Mutations in a minibinder against a nuclear transport factor 2 family protein

The target is a nuclear transport factor 2 family protein from Pseudonocardiaceae.

Target sequence: MGMHSNEKVLRAALDAIAAGDQEALATVVADDLVVHVPGRSPLAGELHGRGVFGAKVRELTGGTLTIEAHDVLGSDDHAVGVYTMRVECPDRSFEWRHTNVYHIRDGKIVETWQNPFEQDAFDDFFS

Starting binder: RRPRYNLFGYFLPPDQEELAQRLAKRLRELVKATEDDPAADEPLAAEMRRILDEALAPLAKSEKEAAWLKRQADRNVETLIDIKRRR

Computed backbone of the complex, before any changes:
């Protein structure tokens, strides 16, 4: 069977982010994206806007976020990314396992839930 | 090989957003110009590294930061080549 259309949406969004392609990103991610982050770090809560999670990570750490996608899955209303995430700064780094669940409406990601596997370590690094 | 995504525009300070966008656009144009030619990948990667190294080197405030910027540039180039190859 071929790839689900919502798997293609997520793959296109990841490619657009990596290429810095804002036009491509806008075709697959809503401008008013809602991002839910669990835990007790300064990232935690409800964030708003396309690209807000990466921007906040950079604001807090001064570093870059790298995503290694082990799997990307899609279904009628959702996509899931199974990731290893890494933040690298000039003098420190942190790597963790992560999944994101994405709500997709009309071919655009409108909402995402961030799920670090190692929540305490995530909270400690970003605090 | 699992794809890696470097969020290129997010490692520059907010007052460098225009530079980040110009660099990203220039690199995407180079990728597009060679999209059907895998023999161009090695010279493309070299040219993209040269462009990034030239633009980012003046931003480094220390040797540690210079090394870090170089690693980010190298990873970004590798990511763009991976994206090209998946097409």
């Amino acid at each position: 069977m071929g790839m689900h259309s919502n798997e293609k949406v997520l793959r296109a969004a990841l490619d657009a982010i990596a290429a810095g392609d804002q036009e491509a990103l806008a075709t697959v991610v809503a401008d008013d994206l809602v991002v839910h982050v669990p835990g007790r770090s300064p990232l935690a809560g409800e964030l708003h806007g396309r690209g807000v999670f990466g921007a906040k990570v950079r604001e807090l750490t001064g570093g870059t976020l790298t995503i290694e996608a082990h799997d990307v899955l899609g279904s009628d209303d959702h996509a899931v990314g199974v990731y290893t995430m890494r933040v690298e700064c000039p003098d420190r780094s942190f790597e963790w396992r992560h999944t994101n669940v994405y709500h997709i409406r009309d071919g655009k990601i409108v909402e995402t839930w961030q799920n670090p596997f190692e929540q305490d370590a995530f909270d400690d690094f970003f605090s | 090989r699992r794809p890696r995504y470097n969020l290129f525009g997010y490692f520059l300070p907010p007052d460098q957003e225009e530079l980040a966008q110009r660099l990203a656009k220039r690199l995407r144009e180079l990728v597009k110009a060679t999209e059907d030619d895998p023999a161009a990948d090695e010279p493309l990667a070299a040219e993209m590294r040269r462009i990034l190294d030239e633009a980012l080197a003046p931003l480094a405030k220390s040797e540690k930061e210079a090394a870090w910027l170089k690693r980010q540039a190298d990873r970004n180039v590798e990511t763009l080549i991976d994206i090209k190859r998946r097409r």

All structures and effects on binding described here are predicted by a model, not measured.

The first step combines p.Pro3Ile and p.Ile83Leu, and predicted binding is about the same. Binder position 3, in a loop, keeps its backbone hydrogen bond to target Ala69. In the third helix, Leu83 packs on target Asp15, as isoleucine does, and adds target Ala18 without evident benefit. The starting design stays.

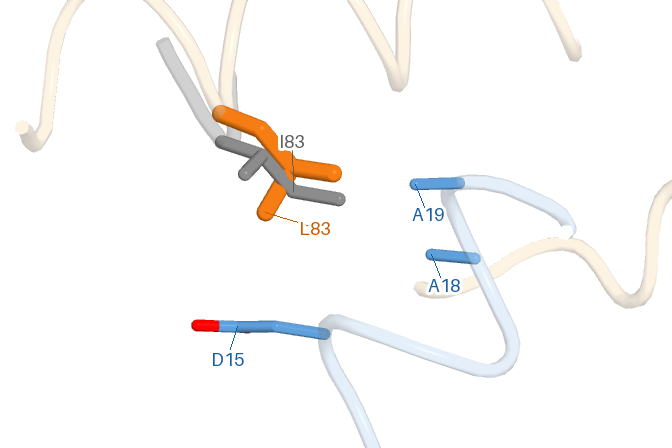
Close-up of p.Ile83Leu near target Asp15, Ala18 and Ala19, with the old side chain gray, the new one orange and target residues blue. The close-ups each come from a single predicted structure, whose polar contacts are dashed; the description keeps to bonds found in a majority of the models.

With p.Tyr5Ile and p.Trp68Asp, the design is far less likely to bind, by the model, which finds no reliable placement for it. In the starting design, the binder's strand residue Tyr5 covers target Leu14, Asp15 and Ala18 and hydrogen-bonds to Asp15. Binder Trp68, in the third helix, lies against target Gly63, Glu88, Cys89 and Pro90. Losing either broad aromatic surface could explain the result, and the pair is dropped.

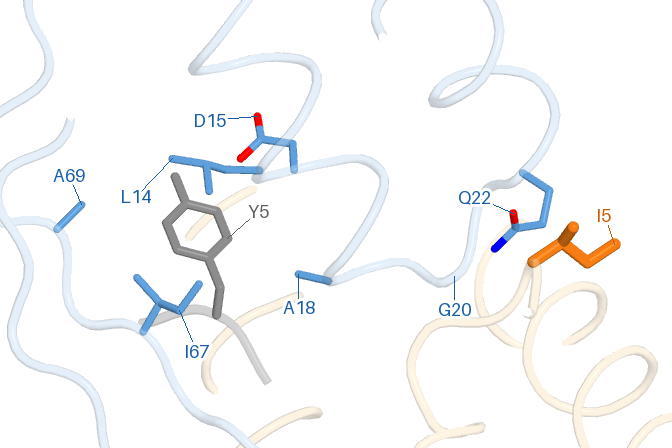
Close-up of p.Tyr5Ile, laid onto the earlier pose, near target Leu14, Asp15 and Ala18.

The pair p.Leu7Phe and p.Asn76Gln is predicted to stabilize the complex. Binder loop residue 7 retains its packing on target Ile17 and Leu65 and its backbone bond to Leu65, while the larger ring also reaches target Gly54 and Ile67. In the third helix, Asn76 only grazes target Ala18, whereas the longer glutamine hydrogen-bonds to that residue's backbone. Either gain may matter, and both mutations enter the best design so far.

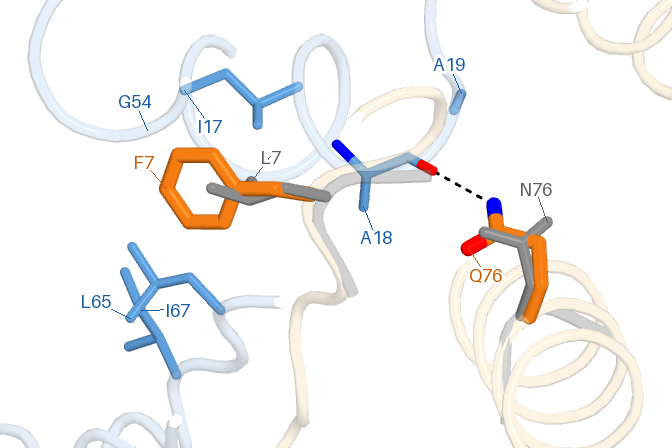
Close-up of p.Leu7Phe and p.Asn76Gln with target Ile17, Ala18, Leu65 and Ile67.

Next, p.Lys70Arg leaves performance in silico essentially unchanged. Neither basic side chain at this site in the binder's third helix makes a lasting contact with the target, and lysine is retained.

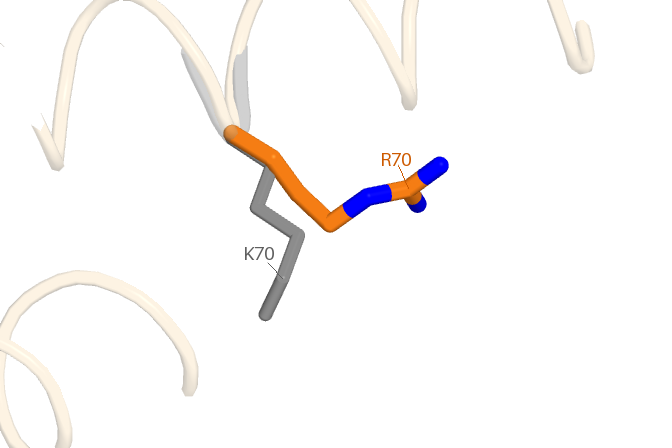
Close-up of p.Lys70Arg, with no target residue near enough to draw.

A variant carrying p.Arg4Leu and p.Tyr5Gln is expected to be a weaker binder. In the binder's strand, Leu4 packs on target Glu68 and Arg86, improving on arginine's glancing contacts. Gln5, however, touches only target Ala18, giving up tyrosine's packing on Leu14 and Asp15 and its backbone bond to Ile67. Binder Arg2 also leaves target Glu68 and His70. This end of the binder appears to loosen, and neither mutation is kept.

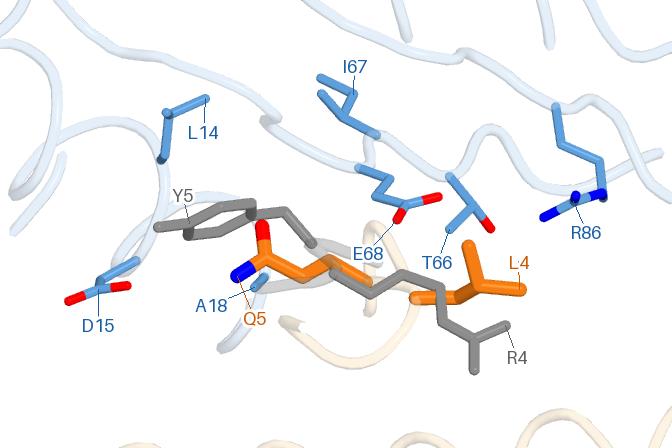
Close-up of p.Arg4Leu and p.Tyr5Gln with target Leu14, Asp15, Ala18, Glu68 and Arg86.

Introducing p.Gly9Phe makes the design more likely to bind, by the model. Glycine in this binder loop has no sustained target contact, but phenylalanine lies on target Ala19 and Gly20, whose small size leaves room for a flat ring. The loop also resettles: binder Tyr10 gains target Ile17 while losing Ala55 and a bond to Gly51. Added nonpolar burial is the likely benefit, and Phe9 is carried forward.

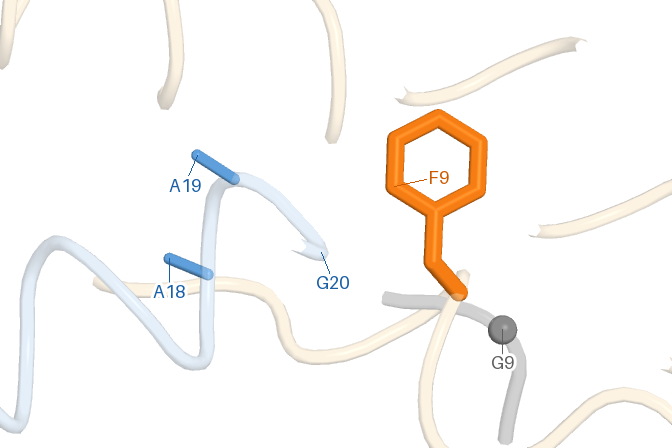
Close-up of p.Gly9Phe beside target Ala18, Ala19 and Gly20.

Together, p.Tyr5Leu and p.Gln21Phe underperform the best design so far in silico. Binder Leu5 keeps target Leu14, Ala18 and the backbone bond to Ile67, but loses both packing and hydrogen bonding to Asp15. In the first helix, Gln21 merely brushes target Gly20 and Gln22, and phenylalanine finds no steady partner. The lost tyrosine seems the likelier cause, and both mutations are discarded.

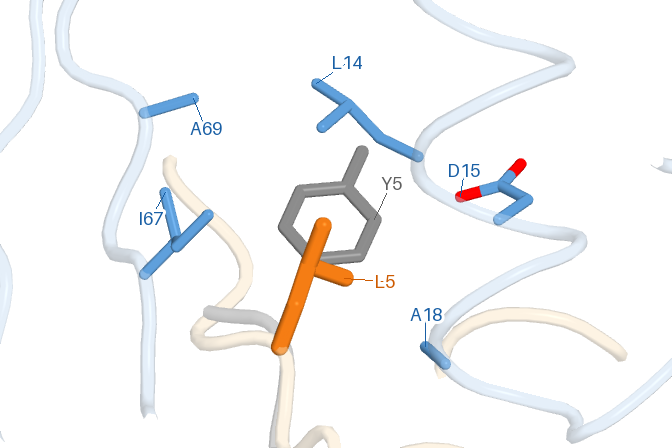
Close-up of p.Tyr5Leu with target Leu14, Asp15, Ala18 and Ile67.

Pairing p.Tyr5Leu with p.Tyr10Phe is predicted to destabilize the complex. Binder position 5 again loses target Asp15. Without its hydroxyl, binder loop residue 10 cannot bond to the backbone of target Arg50, and its ring moves from target Gly51 and Gly54 toward Gln22 and Leu25. The two effects cannot be separated here, and both tyrosines stay.

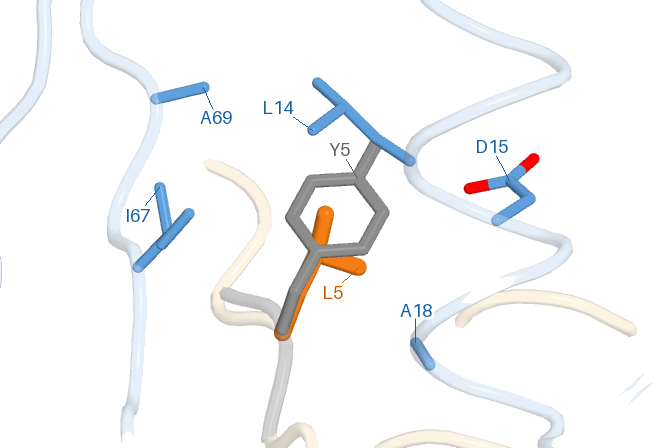
Close-up of p.Tyr5Leu near target Leu14, Asp15 and Ala18.

The mutations p.Lys64Asp and p.Ile83Val, both in the binder's third helix, give an expected weaker binder and are not kept. Val83 still packs on target Asp15, though binder Tyr5 loses its hydrogen bond there. Lys64 lightly touches target Pro90 and Asp91, and aspartate only Pro90. Replacing a positive charge with a negative one near Asp91 may be unfavorable, but the contacts do not settle the cause.

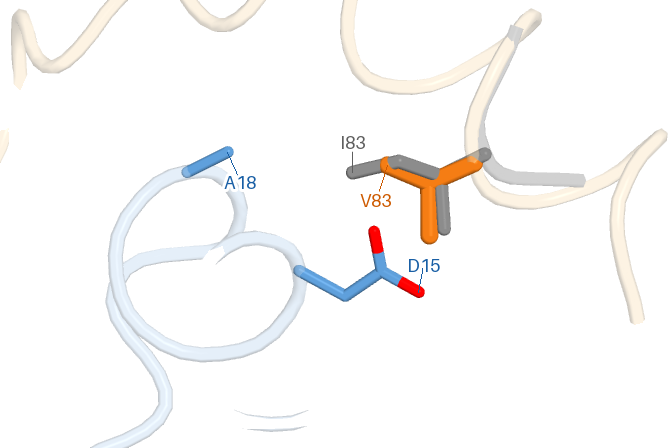
Close-up of p.Ile83Val with target Asp15 and Ala18.

With p.Asn6Tyr and p.Leu80Tyr, binding is less likely, by the model. The binder's strand residue 6 trades a hydrogen bond to target Thr66 for packing. In the third helix, Tyr80 keeps leucine's contact with target Ala19 and adds a bond to its backbone, while binder Ile83 loses target Asp15. The bulkier rings may disturb the fit, and the pair is set aside.

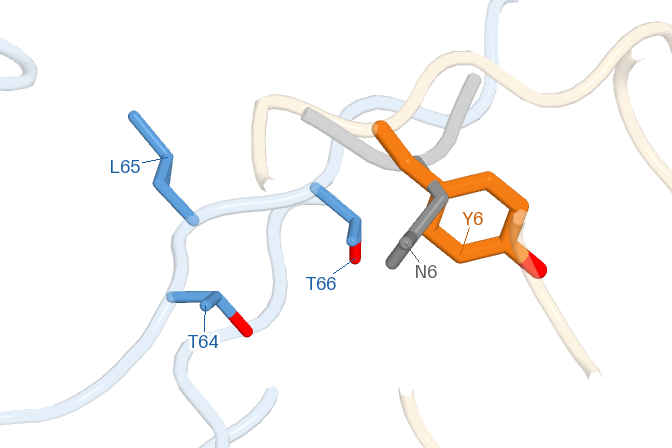
Close-up of p.Asn6Tyr with target Thr64, Leu65 and Thr66.

The mutation p.Arg75Gln has little predicted effect on stability. A salt bridge from the binder's third helix to target Glu88 becomes a neutral hydrogen bond, which apparently suffices, perhaps because binder Arg71 also serves that glutamate. Binder Asn6 loses its bond to target Thr66 without obvious cost. Arg75 remains.

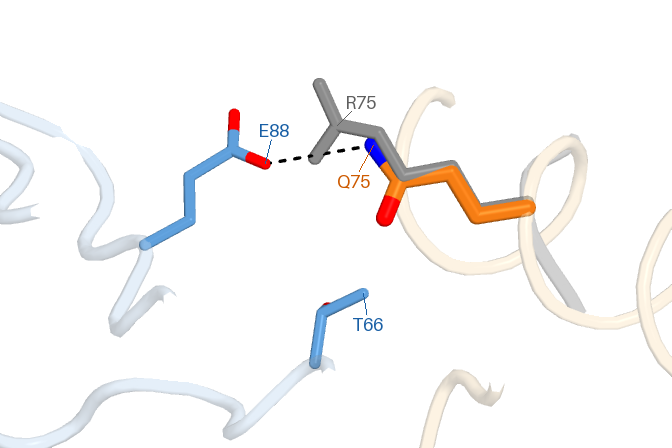
Close-up of p.Arg75Gln with target Thr66 and Glu88.

Combining p.Trp68Ala with p.Arg75Thr greatly underperforms in silico, leaving no dependable model of the complex, and neither is retained. Alanine cannot reproduce binder Trp68's packing around target Pro90 or its hydrogen bond to the backbone of target Glu88. Threonine at binder position 75 may be too short to reach Glu88. Since glutamine is tolerated there, suspicion falls mainly on the lost tryptophan, though it is never changed alone.

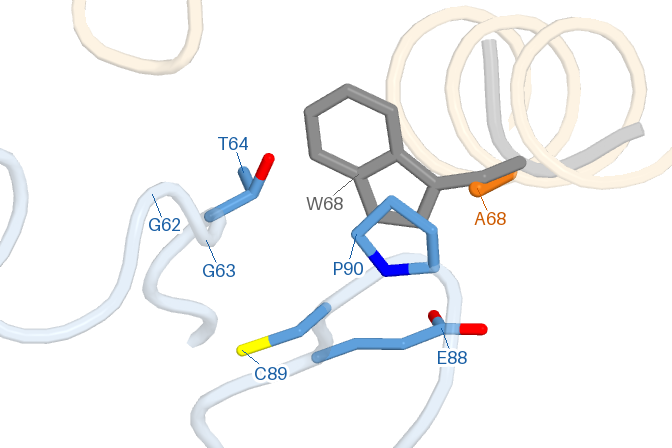
Close-up of p.Trp68Ala, laid onto the earlier pose, near target Gly63, Glu88, Cys89 and Pro90.

The step with p.Asn6Tyr and p.Phe7Leu yields an expected weaker binder. Binder Tyr6 again exchanges the bond to target Thr66 for packing. Binder Leu7 holds target Ile17 and Leu65 but no longer reaches Ala18 or Ile67, suggesting that it underfills this nonpolar patch. The best design so far stands.

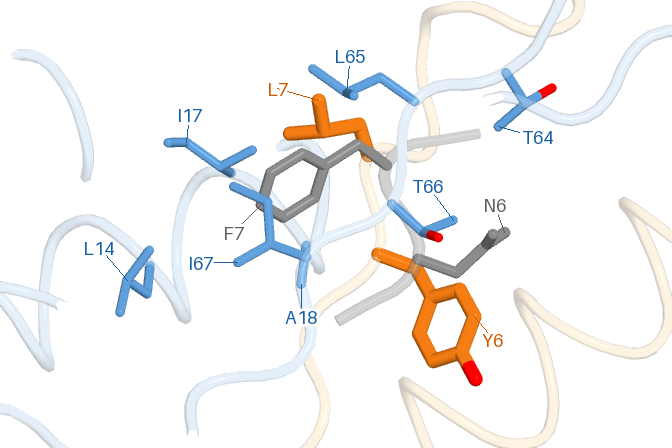
Close-up of p.Asn6Tyr and p.Phe7Leu with target Ile17, Ala18, Leu65, Thr66 and Ile67.

Making p.Arg28Trp and p.Glu65Asp is predicted to destabilize the complex. From the binder's first helix, Arg28 forms a salt bridge with target Asp21 and bonds to the backbone of target Ala19 and Gly20. Tryptophan preserves the packing and hydrogen-bonds to Asp21, but loses the charge pairing and those backbone bonds. Binder position 65, in the third helix, scarcely meets target Pro90 either way, so the arginine probably matters more. Both mutations are dropped.

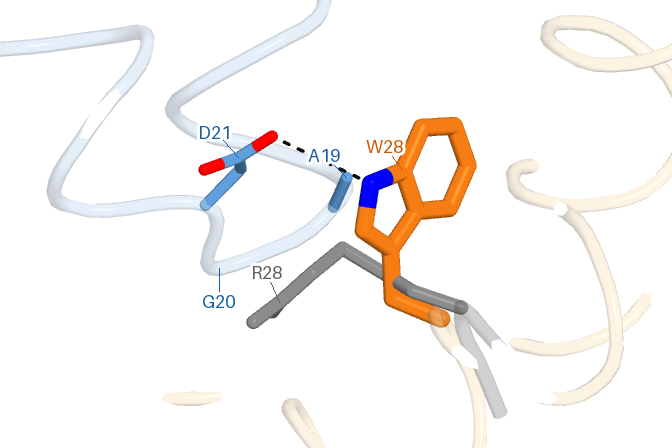
Close-up of p.Arg28Trp with target Ala19, Gly20 and Asp21.

A design with p.Phe7Tyr and p.Leu80Ile is much less likely to bind, by the model, and is not pursued. Binder Tyr7 still touches target Ile17, Ala18 and Ile67 but loses Leu65, including the backbone bond, while binder Ile80 loses target Ala19. A hydroxyl may fit poorly in the nonpolar patch, and a beta-branched residue may suit the helix less well. Either could shift the pose.

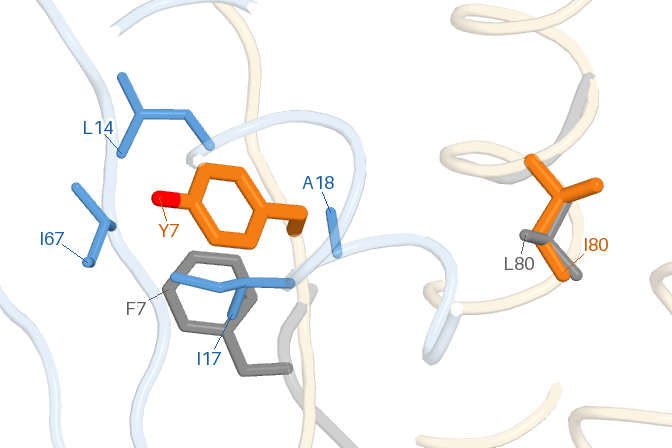
Close-up of p.Phe7Tyr and p.Leu80Ile, with the old binder laid onto the new pose, near target Leu14, Ile17, Ala18 and Ile67.

The combination of p.Gln16Asp and p.Glu17Pro outperforms the best design so far in silico and replaces it. Contacts do not explain this, since neither binder position engages the target before or after. The two sit where a loop enters the first helix. Aspartate often caps a helix and proline suits its first turn, so they may steady the binder's own fold.

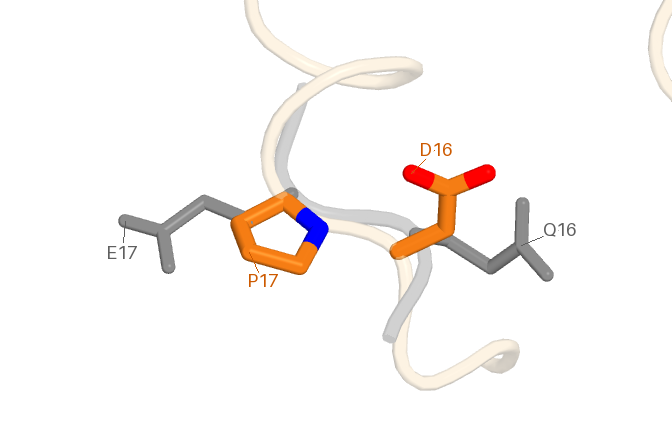
Close-up of p.Gln16Asp and p.Glu17Pro, with no target residue near enough to draw.

Introducing p.Leu80Pro is predicted to destabilize the complex severely, and no convincing pose emerges. Binder Leu80 packs on target Ala19 from within the third helix, where proline, lacking a backbone amide hydrogen, probably disrupts the helix as well as that contact. Leucine stays.

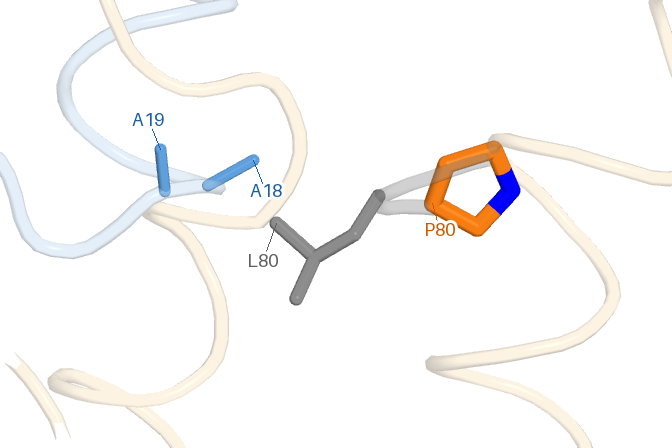
Close-up of p.Leu80Pro, laid onto the earlier pose, near target Ala18 and Ala19.

On its own, p.Tyr5Leu is expected to give a much weaker binder and is rejected. Contact with target Asp15 disappears again, and binder Arg2 and Arg28 lose bonds to target His70 and Ala19, respectively. This step isolates the value of Tyr5, whose reach and hydroxyl apparently help seat the wider interface.

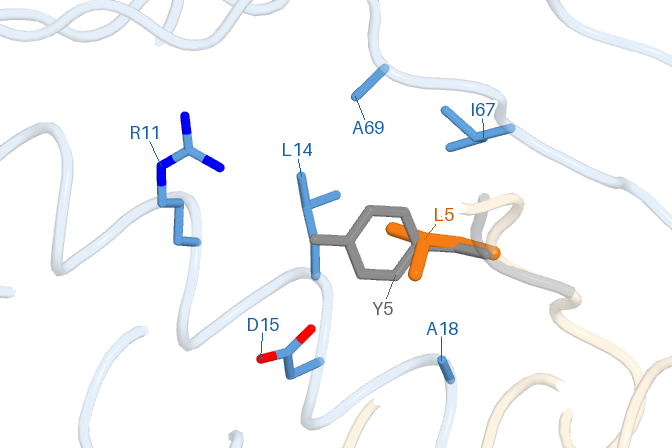
Close-up of p.Tyr5Leu with target Arg11, Leu14, Asp15 and Ala18.

With p.Phe7Leu and p.Phe9Ile, the design underperforms in silico. Binder Leu7 loses target Ala18, Ile9 only skims target Ala19 and Gly20, and binder Phe11 leaves target Val57, Thr64 and Leu65. Smaller aliphatic side chains seem to cover this surface less well than rings, and neither mutation is kept.

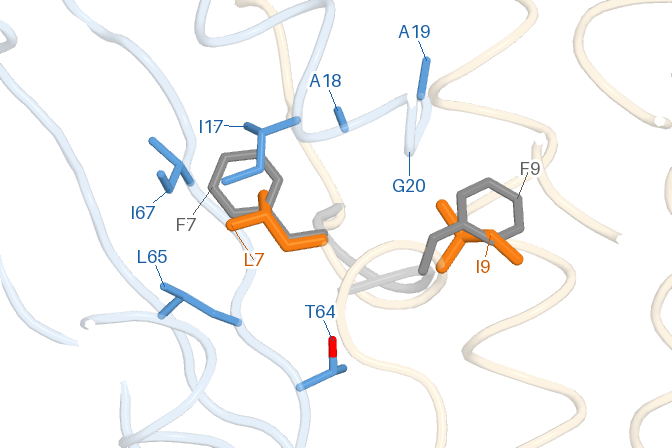
Close-up of p.Phe7Leu and p.Phe9Ile with target Ile17, Ala18, Ala19, Gly20 and Ile67.

The best design overall carries p.Leu7Phe, p.Gly9Phe, p.Gln16Asp, p.Glu17Pro and p.Asn76Gln. It has a confidently modelled interface and is expected to be a far stronger binder than the starting design.

Final binder: RRPRYNFFFYFLPPDDPELAQRLAKRLRELVKATEDDPAADEPLAAEMRRILDEALAPLAKSEKEAAWLKRQADRQVETLIDIKRRR

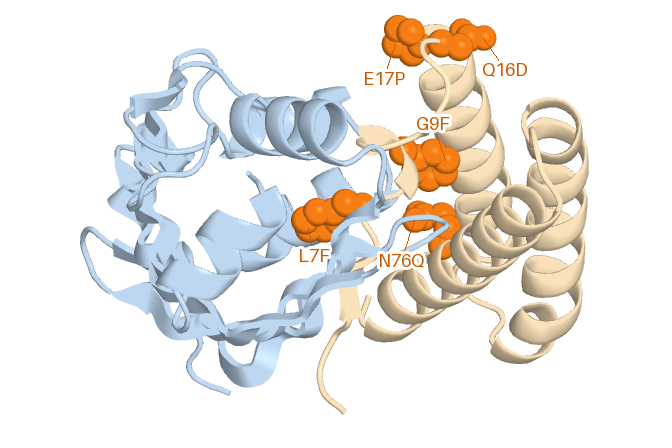
The whole final complex, with the target pale blue, the binder pale orange and side chains that differ from the start as orange spheres.

The predictions favor a binder that makes backbone hydrogen bonds to target Leu65, Ile67 and Ala69 and covers the neighboring surface with aromatic rings. The clearest cases are binder Tyr5, spanning target Leu14, Asp15 and Ala18, and binder Phe9, on target Ala19 and Gly20. Paired mutations also support binder Phe7 on target Ile17, Leu65 and Ile67, and binder Trp68 beside target Pro90.

Around these rings, the favored design offers binder Arg28 to target Asp21, hydrogen bond donors to target Glu88, binder Gln76 to the backbone of target Ala18, and binder Leu80 to target Ala19. Aspartate and proline at the start of the binder's first helix are favored together. The model argues against leucine at binder position 5 and proline at 80 and, less directly, against shrinking the rings at 7, 9 and 68 or adding a hydroxyl at 7.